Client: My target is 2-amino-4-hydroxy-6-hydroxymethyldihydropteridine pyrophosphokinase, a folate-pathway enzyme, from a Saprospirales bacterium.

Target sequence: MRPKTKLPKETVFLGLGSNLGNREDHLINAIDALNGDEIQIKAHSSVFETEAWGDENLKPFLNMVIQIETTLPPLQLLQRVESIERQLGRKSGKGMFQNRNIDIDILLFGKHIVDLENLKIPHRGLPVRSFVLEPLNELAPDLIHPVSGKTIRQLLRECPDDSRVIKRETPLNIPGAGS

Starting 71-residue minibinder: MKKKDGIWFWLDENKIYIYASDKYVEKAAELLGLEPEEDGDFYLFIYEIDNSKSEKEQKNLVLKFLKEIKK

Where does it sit?

Consultant: Along the target's strand from Ile113 to Leu116, flanked by its N-terminal loop and the loop around Pro146. All structures and binding outcomes here are predictions, with no measurements behind them.

Client: Is it correct that changing the binder's Phe9 to Val and Tyr19 to Phe outperforms the start?

Consultant: Correct, it is predicted to bind far better, and both substitutions carry forward. Position 9 keeps its backbone hydrogen bond with the target's Ile113, and 19 still rests on the target's Pro3. The binder's Trp10 and Leu66 gain packing on the target's Pro8 and Ile113. Smaller side chains may let it settle closer, though neither substitution can be credited alone.

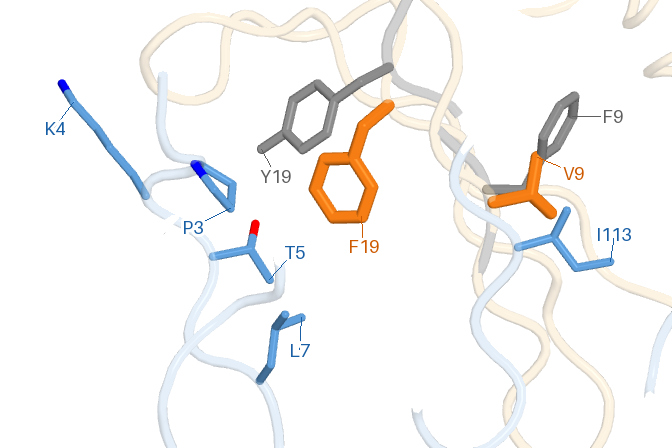
Phe9 to Val and Tyr19 to Phe near the target's Ile113 and Pro3, with old side chains gray, new ones orange and target residues blue. Here and below, any dashes link polar atoms that lie close in one sampled model; the text counts only contacts that most of the models share.

Client: True or false: Asp39 to Met with Phe42 to Tyr boosts affinity over the best design so far.

Consultant: False; predicted affinity falls sharply, and no reliable pose emerges. Asp39 hydrogen-bonds to the target's Lys4 backbone and Thr5, which methionine is poorly equipped to do. Phe42 lies against the target's first three residues and Leu116, where a hydroxyl may not fit.

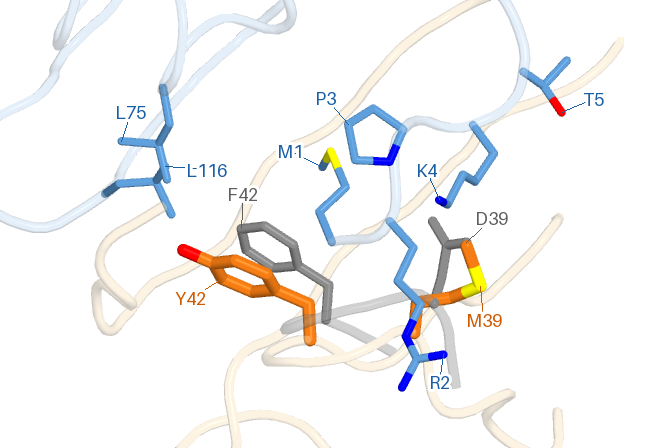
Asp39 to Met and Phe42 to Tyr beside the target's Met1 to Thr5 and Leu116.

Client: Does the Leu63 to Trp variant bind less well?

Consultant: Yes, it is predicted to. Tryptophan keeps leucine's contact with the target's Val147 and adds a hydrogen bond to its backbone, but the binder's Glu55 loses its salt bridge to the target's Lys111. The bulkier ring may nudge the helix carrying both binder residues.

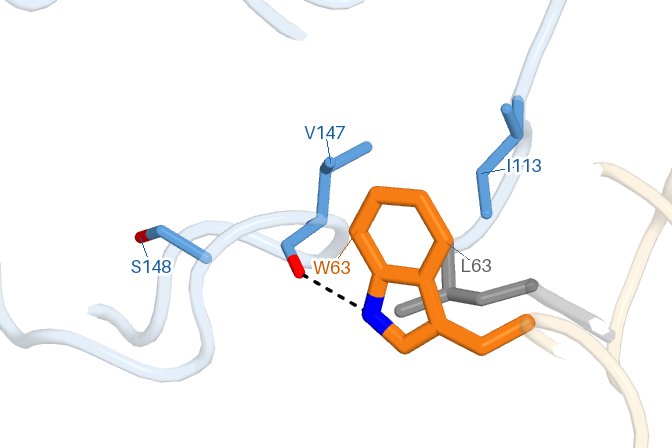
Leu63 to Trp near the target's Val147.

Client: Might Phe42 to Leu on its own make a weaker binder?

Consultant: Yes, much weaker in the prediction, with no dependable placement. Leucine is still hydrophobic, but probably cannot span the target's N-terminus and Leu116 as the broad, flat ring does.

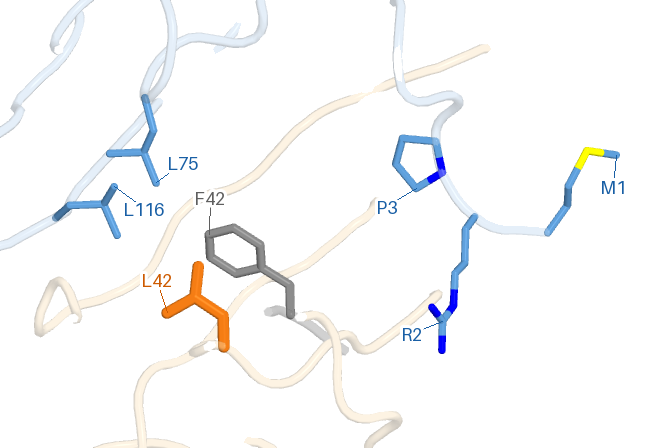
Phe42 to Leu among the target's Met1, Arg2, Pro3 and Leu116.

Client: Would I be correct that Met1 to Gln with Trp10 to Asn comes out ahead?

Consultant: Incorrect; it is predicted to fall far behind, its pose uncertain. The binder's Met1 has no lasting contact, whereas Trp10 covers the target's Leu7, Pro8 and His112. Trading that large ring for a small amide is the likelier cause.

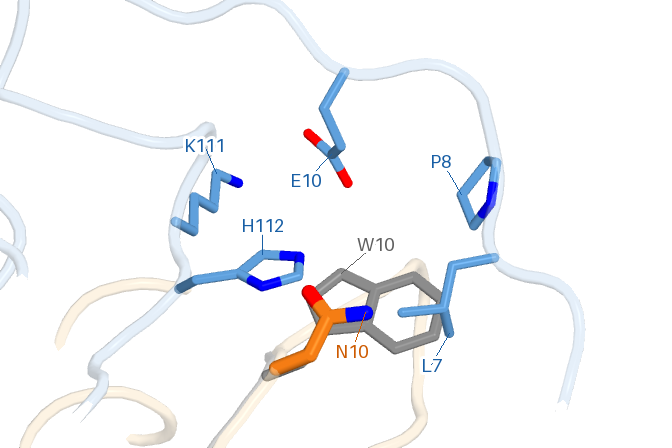
Trp10 to Asn near the target's Leu7, Pro8 and His112.

Client: True or false: Ile7 to Lys plus Glu55 to Val raises affinity.

Consultant: False; computed affinity drops steeply, without a convincing complex. Ile7 pairs through its backbone with the target's Asp115, and lysine favors a strand less than isoleucine does. Valine also cannot keep Glu55's salt bridge to the target's Lys111. Either could matter.

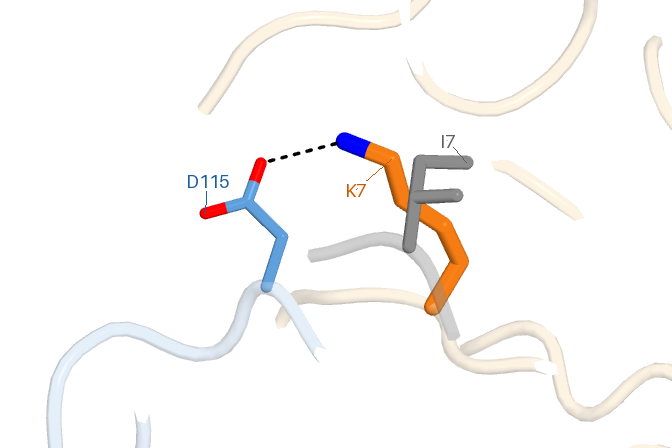
Ile7 to Lys near the target's Asp115.

Client: Does Leu11 to Ala with Asp39 to Asn bind less well?

Consultant: Yes, far less well, as modelled. Leu11 only grazes the target's Lys111, so alanine gives up little there. Asn39, however, loses the hydrogen bonds to the target's Lys4 and Thr5, and the binder's Trp8 and Phe19 leave the target's Pro3. A charged carboxylate may hold this loop better than a neutral amide.

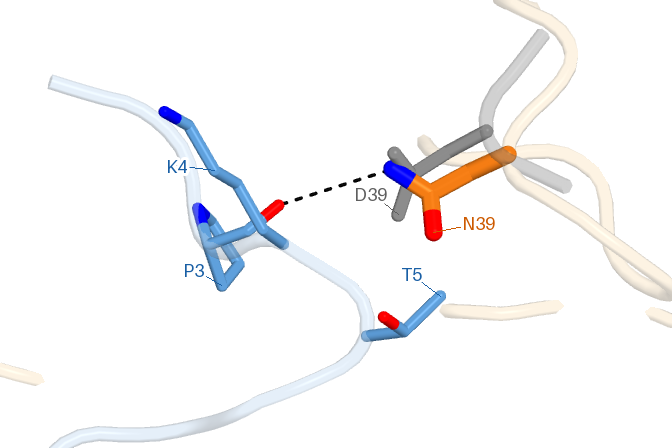
Asp39 to Asn beside the target's Pro3, Lys4 and Thr5.

Client: I wonder whether Gly6 to Leu weakens binding.

Consultant: It is predicted to, greatly, and the pose becomes unreliable. Gly6 just brushes the target's Asp115 and Leu116, between two binder residues that make backbone hydrogen bonds to the target. Leucine may crowd that pairing or disfavor a backbone shape that glycine allows.

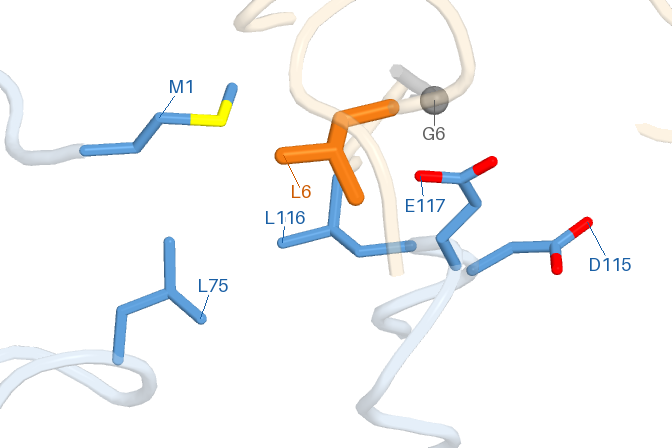
Gly6 to Leu, overlaid on the earlier pose, near the target's Asp115 and Leu116.

Client: Is it correct that Trp8 to Leu outperforms the best design so far?

Consultant: Incorrect; it is expected to underperform badly. Trp8 nestles among the target's Pro3, Leu7, Pro74, His112 and Val114, and hydrogen-bonds to His112. Leucine keeps only Val114, and the binder shifts. This site seems to need a large ring, perhaps with its hydrogen-bond donor too.

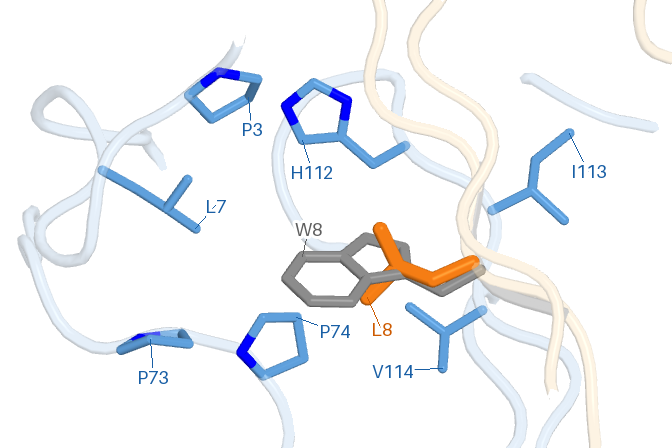
Trp8 to Leu among the target's Pro3, Leu7, Pro74, His112 and Val114.

Client: True or false: Val62 to Asp with Leu63 to Val improves affinity.

Consultant: False; predicted affinity is far lower, with no trustworthy pose. Val62 lightly touches the target's Ile113, and Leu63 meets its Val147. Aspartate brings charge to a greasy surface, while valine shortens the reach at 63 and suits a helix less. Both may contribute.

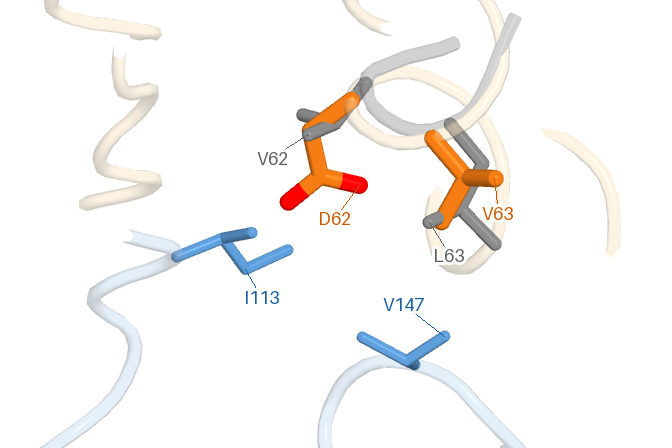
Val62 to Asp and Leu63 to Val, overlaid on the earlier pose, near the target's Ile113 and Val147.

Client: Does Gly40 to Ala with Leu66 to Glu bind less well?

Consultant: Yes, far less well by prediction, and its placement is unclear. Gly40 skims the target's Arg2 and Lys4, and its loop may need glycine's flexibility. Leu66 lies on the target's Ile113, a poor partner for a carboxylate.

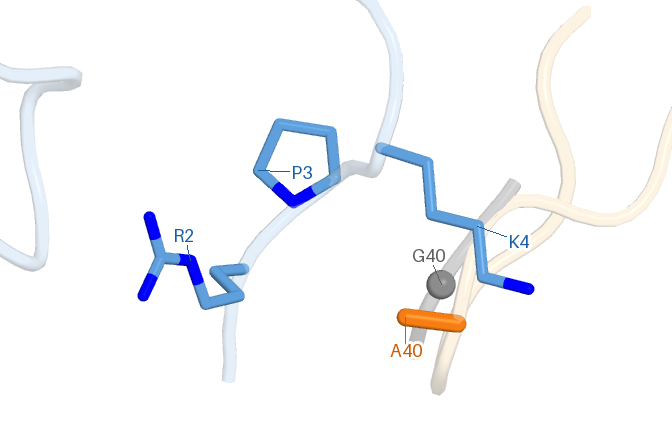
Gly40 to Ala, overlaid on the earlier pose, beside the target's Arg2, Pro3 and Lys4.

Client: Could you tell me whether Asp39 to Glu with Phe42 to Leu gives a weaker binder?

Consultant: A much weaker one is predicted, with no settled pose. Glutamate keeps the charge but may overshoot the target's Lys4 and Thr5. Since Leu42 alone already does this badly, the step says little about Glu39.

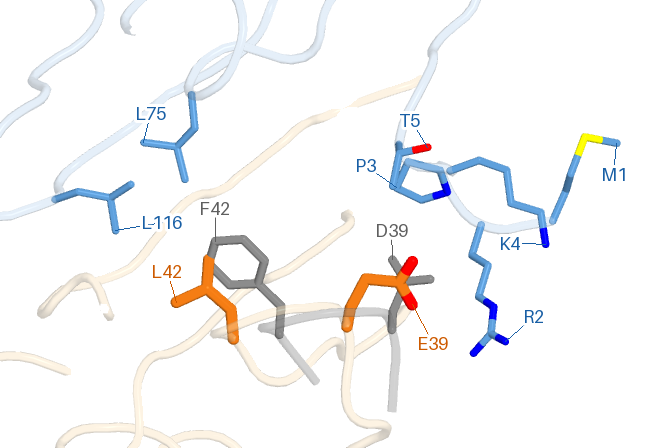
Asp39 to Glu and Phe42 to Leu beside the target's Met1 to Thr5 and Leu116.

Client: Is it correct that Asp5 to Glu with Leu66 to Asn does better?

Consultant: Incorrect; it is predicted to do far worse, and its docking is doubtful. Asp5 bonds to the target's Glu117 through the backbone, which glutamate could in principle preserve. I suspect polar Asn66, replacing leucine against the target's Ile113, but the effects are not separated.

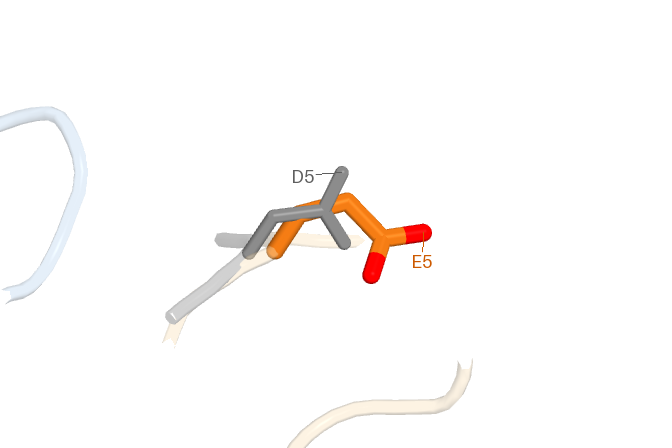
Asp5 to Glu, overlaid on the earlier pose, with no target residue close enough to draw.

Client: True or false: Lys3 to Arg with Gly40 to Val boosts affinity.

Consultant: False; modelled affinity goes down a long way. Neither new side chain holds a target contact, and neighboring Asp39 loses its packing on the target's Pro3 and its hydrogen bonds to Thr5. Branched valine may distort the loop that positions it.

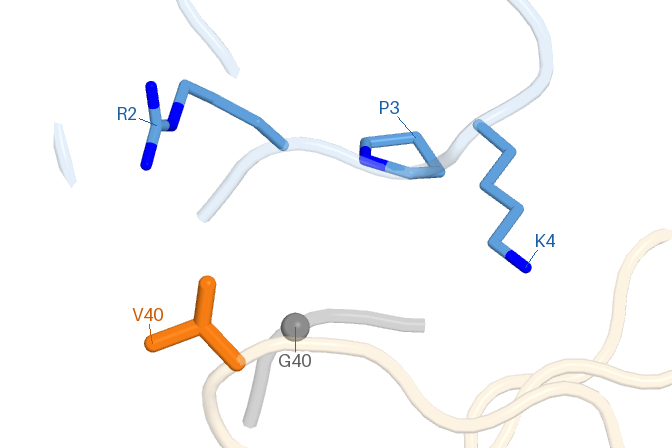
Gly40 to Val near the target's Arg2, Pro3 and Lys4.

Client: Does Lys2 to Ile with Leu66 to Arg bind less well?

Consultant: Yes, the prediction is far worse, without a credible pose. The binder's Lys2 has no stable contact, which points toward Arg66 beside the target's Ile113. Glutamate, asparagine and arginine together suggest that polarity is unwelcome here, though each comes with another substitution.

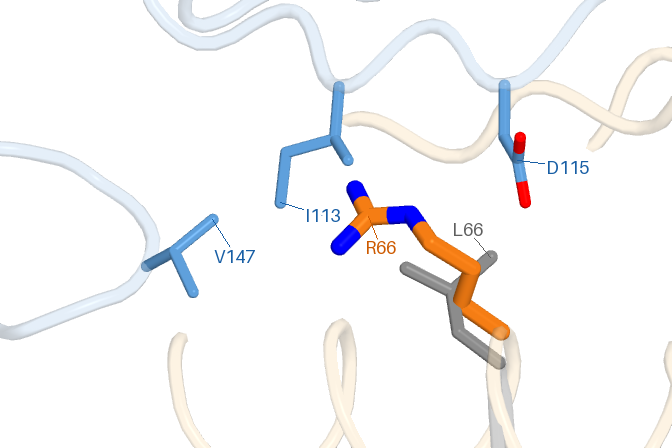
Leu66 to Arg, overlaid on the earlier pose, near the target's Ile113, Asp115 and Val147.

Client: I was wondering whether Lys59 to Leu makes a weaker binder.

Consultant: Not weaker; it is predicted to be much stronger, and becomes the best design so far. Lysine only grazes the target's Ile144 to Pro146, while leucine packs against Pro146, plausibly seating the helix better. The binder's Leu11 also gains a backbone hydrogen bond with the target's Lys111, although Leu66 slips off the target's Ile113.

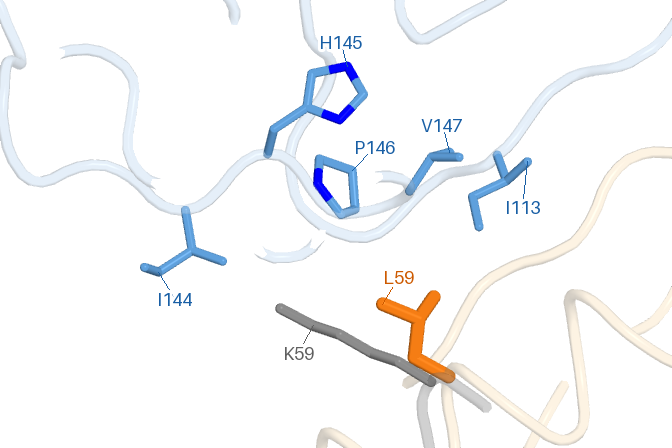
Lys59 to Leu beside the target's Ile144, His145 and Pro146.

Client: Is it correct that Asp5 to Arg with Asp41 to Asn outperforms that design?

Consultant: Incorrect; it is predicted to underperform. Arginine removes a like-charge pairing with the target's Glu117 and still touches it, but the backbone hydrogen bond disappears. Position 41 has no steady contact either way. That bond may matter more than matching charges.

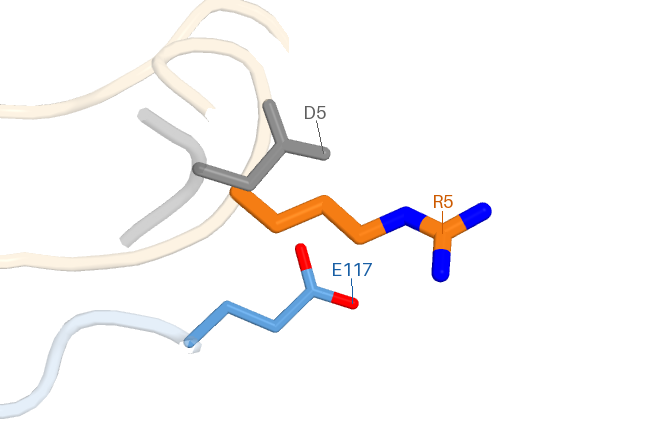
Asp5 to Arg near the target's Glu117.

Client: True or false: Leu11 to Pro with Leu59 to Arg increases affinity.

Consultant: True, predicted affinity goes up, and both are kept. Proline lacks an amide hydrogen, and the backbone bond to the target's Lys111 gives way to packing. Arg59 extends beyond the target's Pro146 to Val147 and Gly149, and Leu66 regains the target's Ile113. Covering this loop may matter more than charge at 59, but the credit cannot be divided.

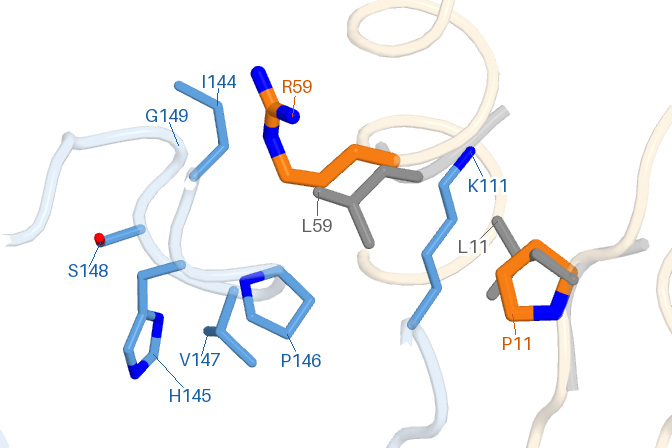
Leu11 to Pro and Leu59 to Arg near the target's Lys111, Pro146, Val147 and Gly149.

Client: Which design is best overall?

Consultant: That last one, with Val9, Pro11, Phe19 and Arg59. It is predicted to bind far better than the start, with a confidently modelled interface.

Final sequence: MKKKDGIWVWPDENKIYIFASDKYVEKAAELLGLEPEEDGDFYLFIYEIDNSKSEKEQRNLVLKFLKEIKK

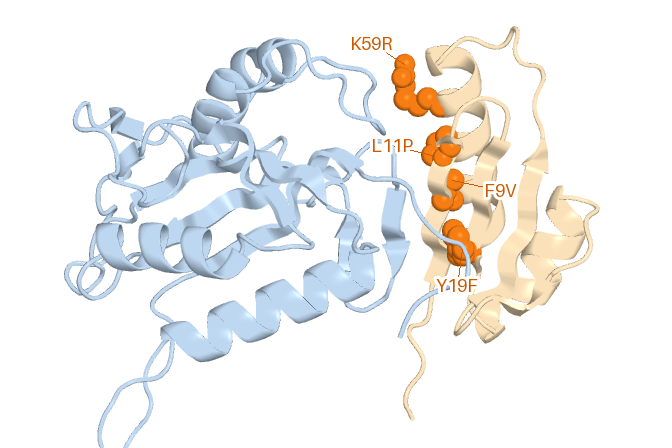
The final complex, target pale blue and binder pale orange, with side chains that differ from the start as orange spheres.

Client: What does this target want from a binder?

Consultant: The predictions favor backbone pairing of binder positions 5, 7 and 9 with the target's Glu117, Asp115 and Ile113. Around that they favor aromatics: Trp8 and Trp10 near the target's His112, and Phe42 on its Leu116. Asp39 supplies a short carboxylate for the target's Lys4 backbone and Thr5.

On the binder's helix, they favor a side chain at 59 that covers the target's Pro146 loop, leucines at 63 and 66 against its Val147 and Ile113, and salt bridges from Glu55 and Lys70 to its Lys111 and Asp115.

They disfavor shrinking those aromatics, leucine at 6 and tryptophan at 63. With less certainty, because those substitutions come in pairs, they also disfavor replacing Asp39 or Gly40 and putting polar side chains at 62 or 66.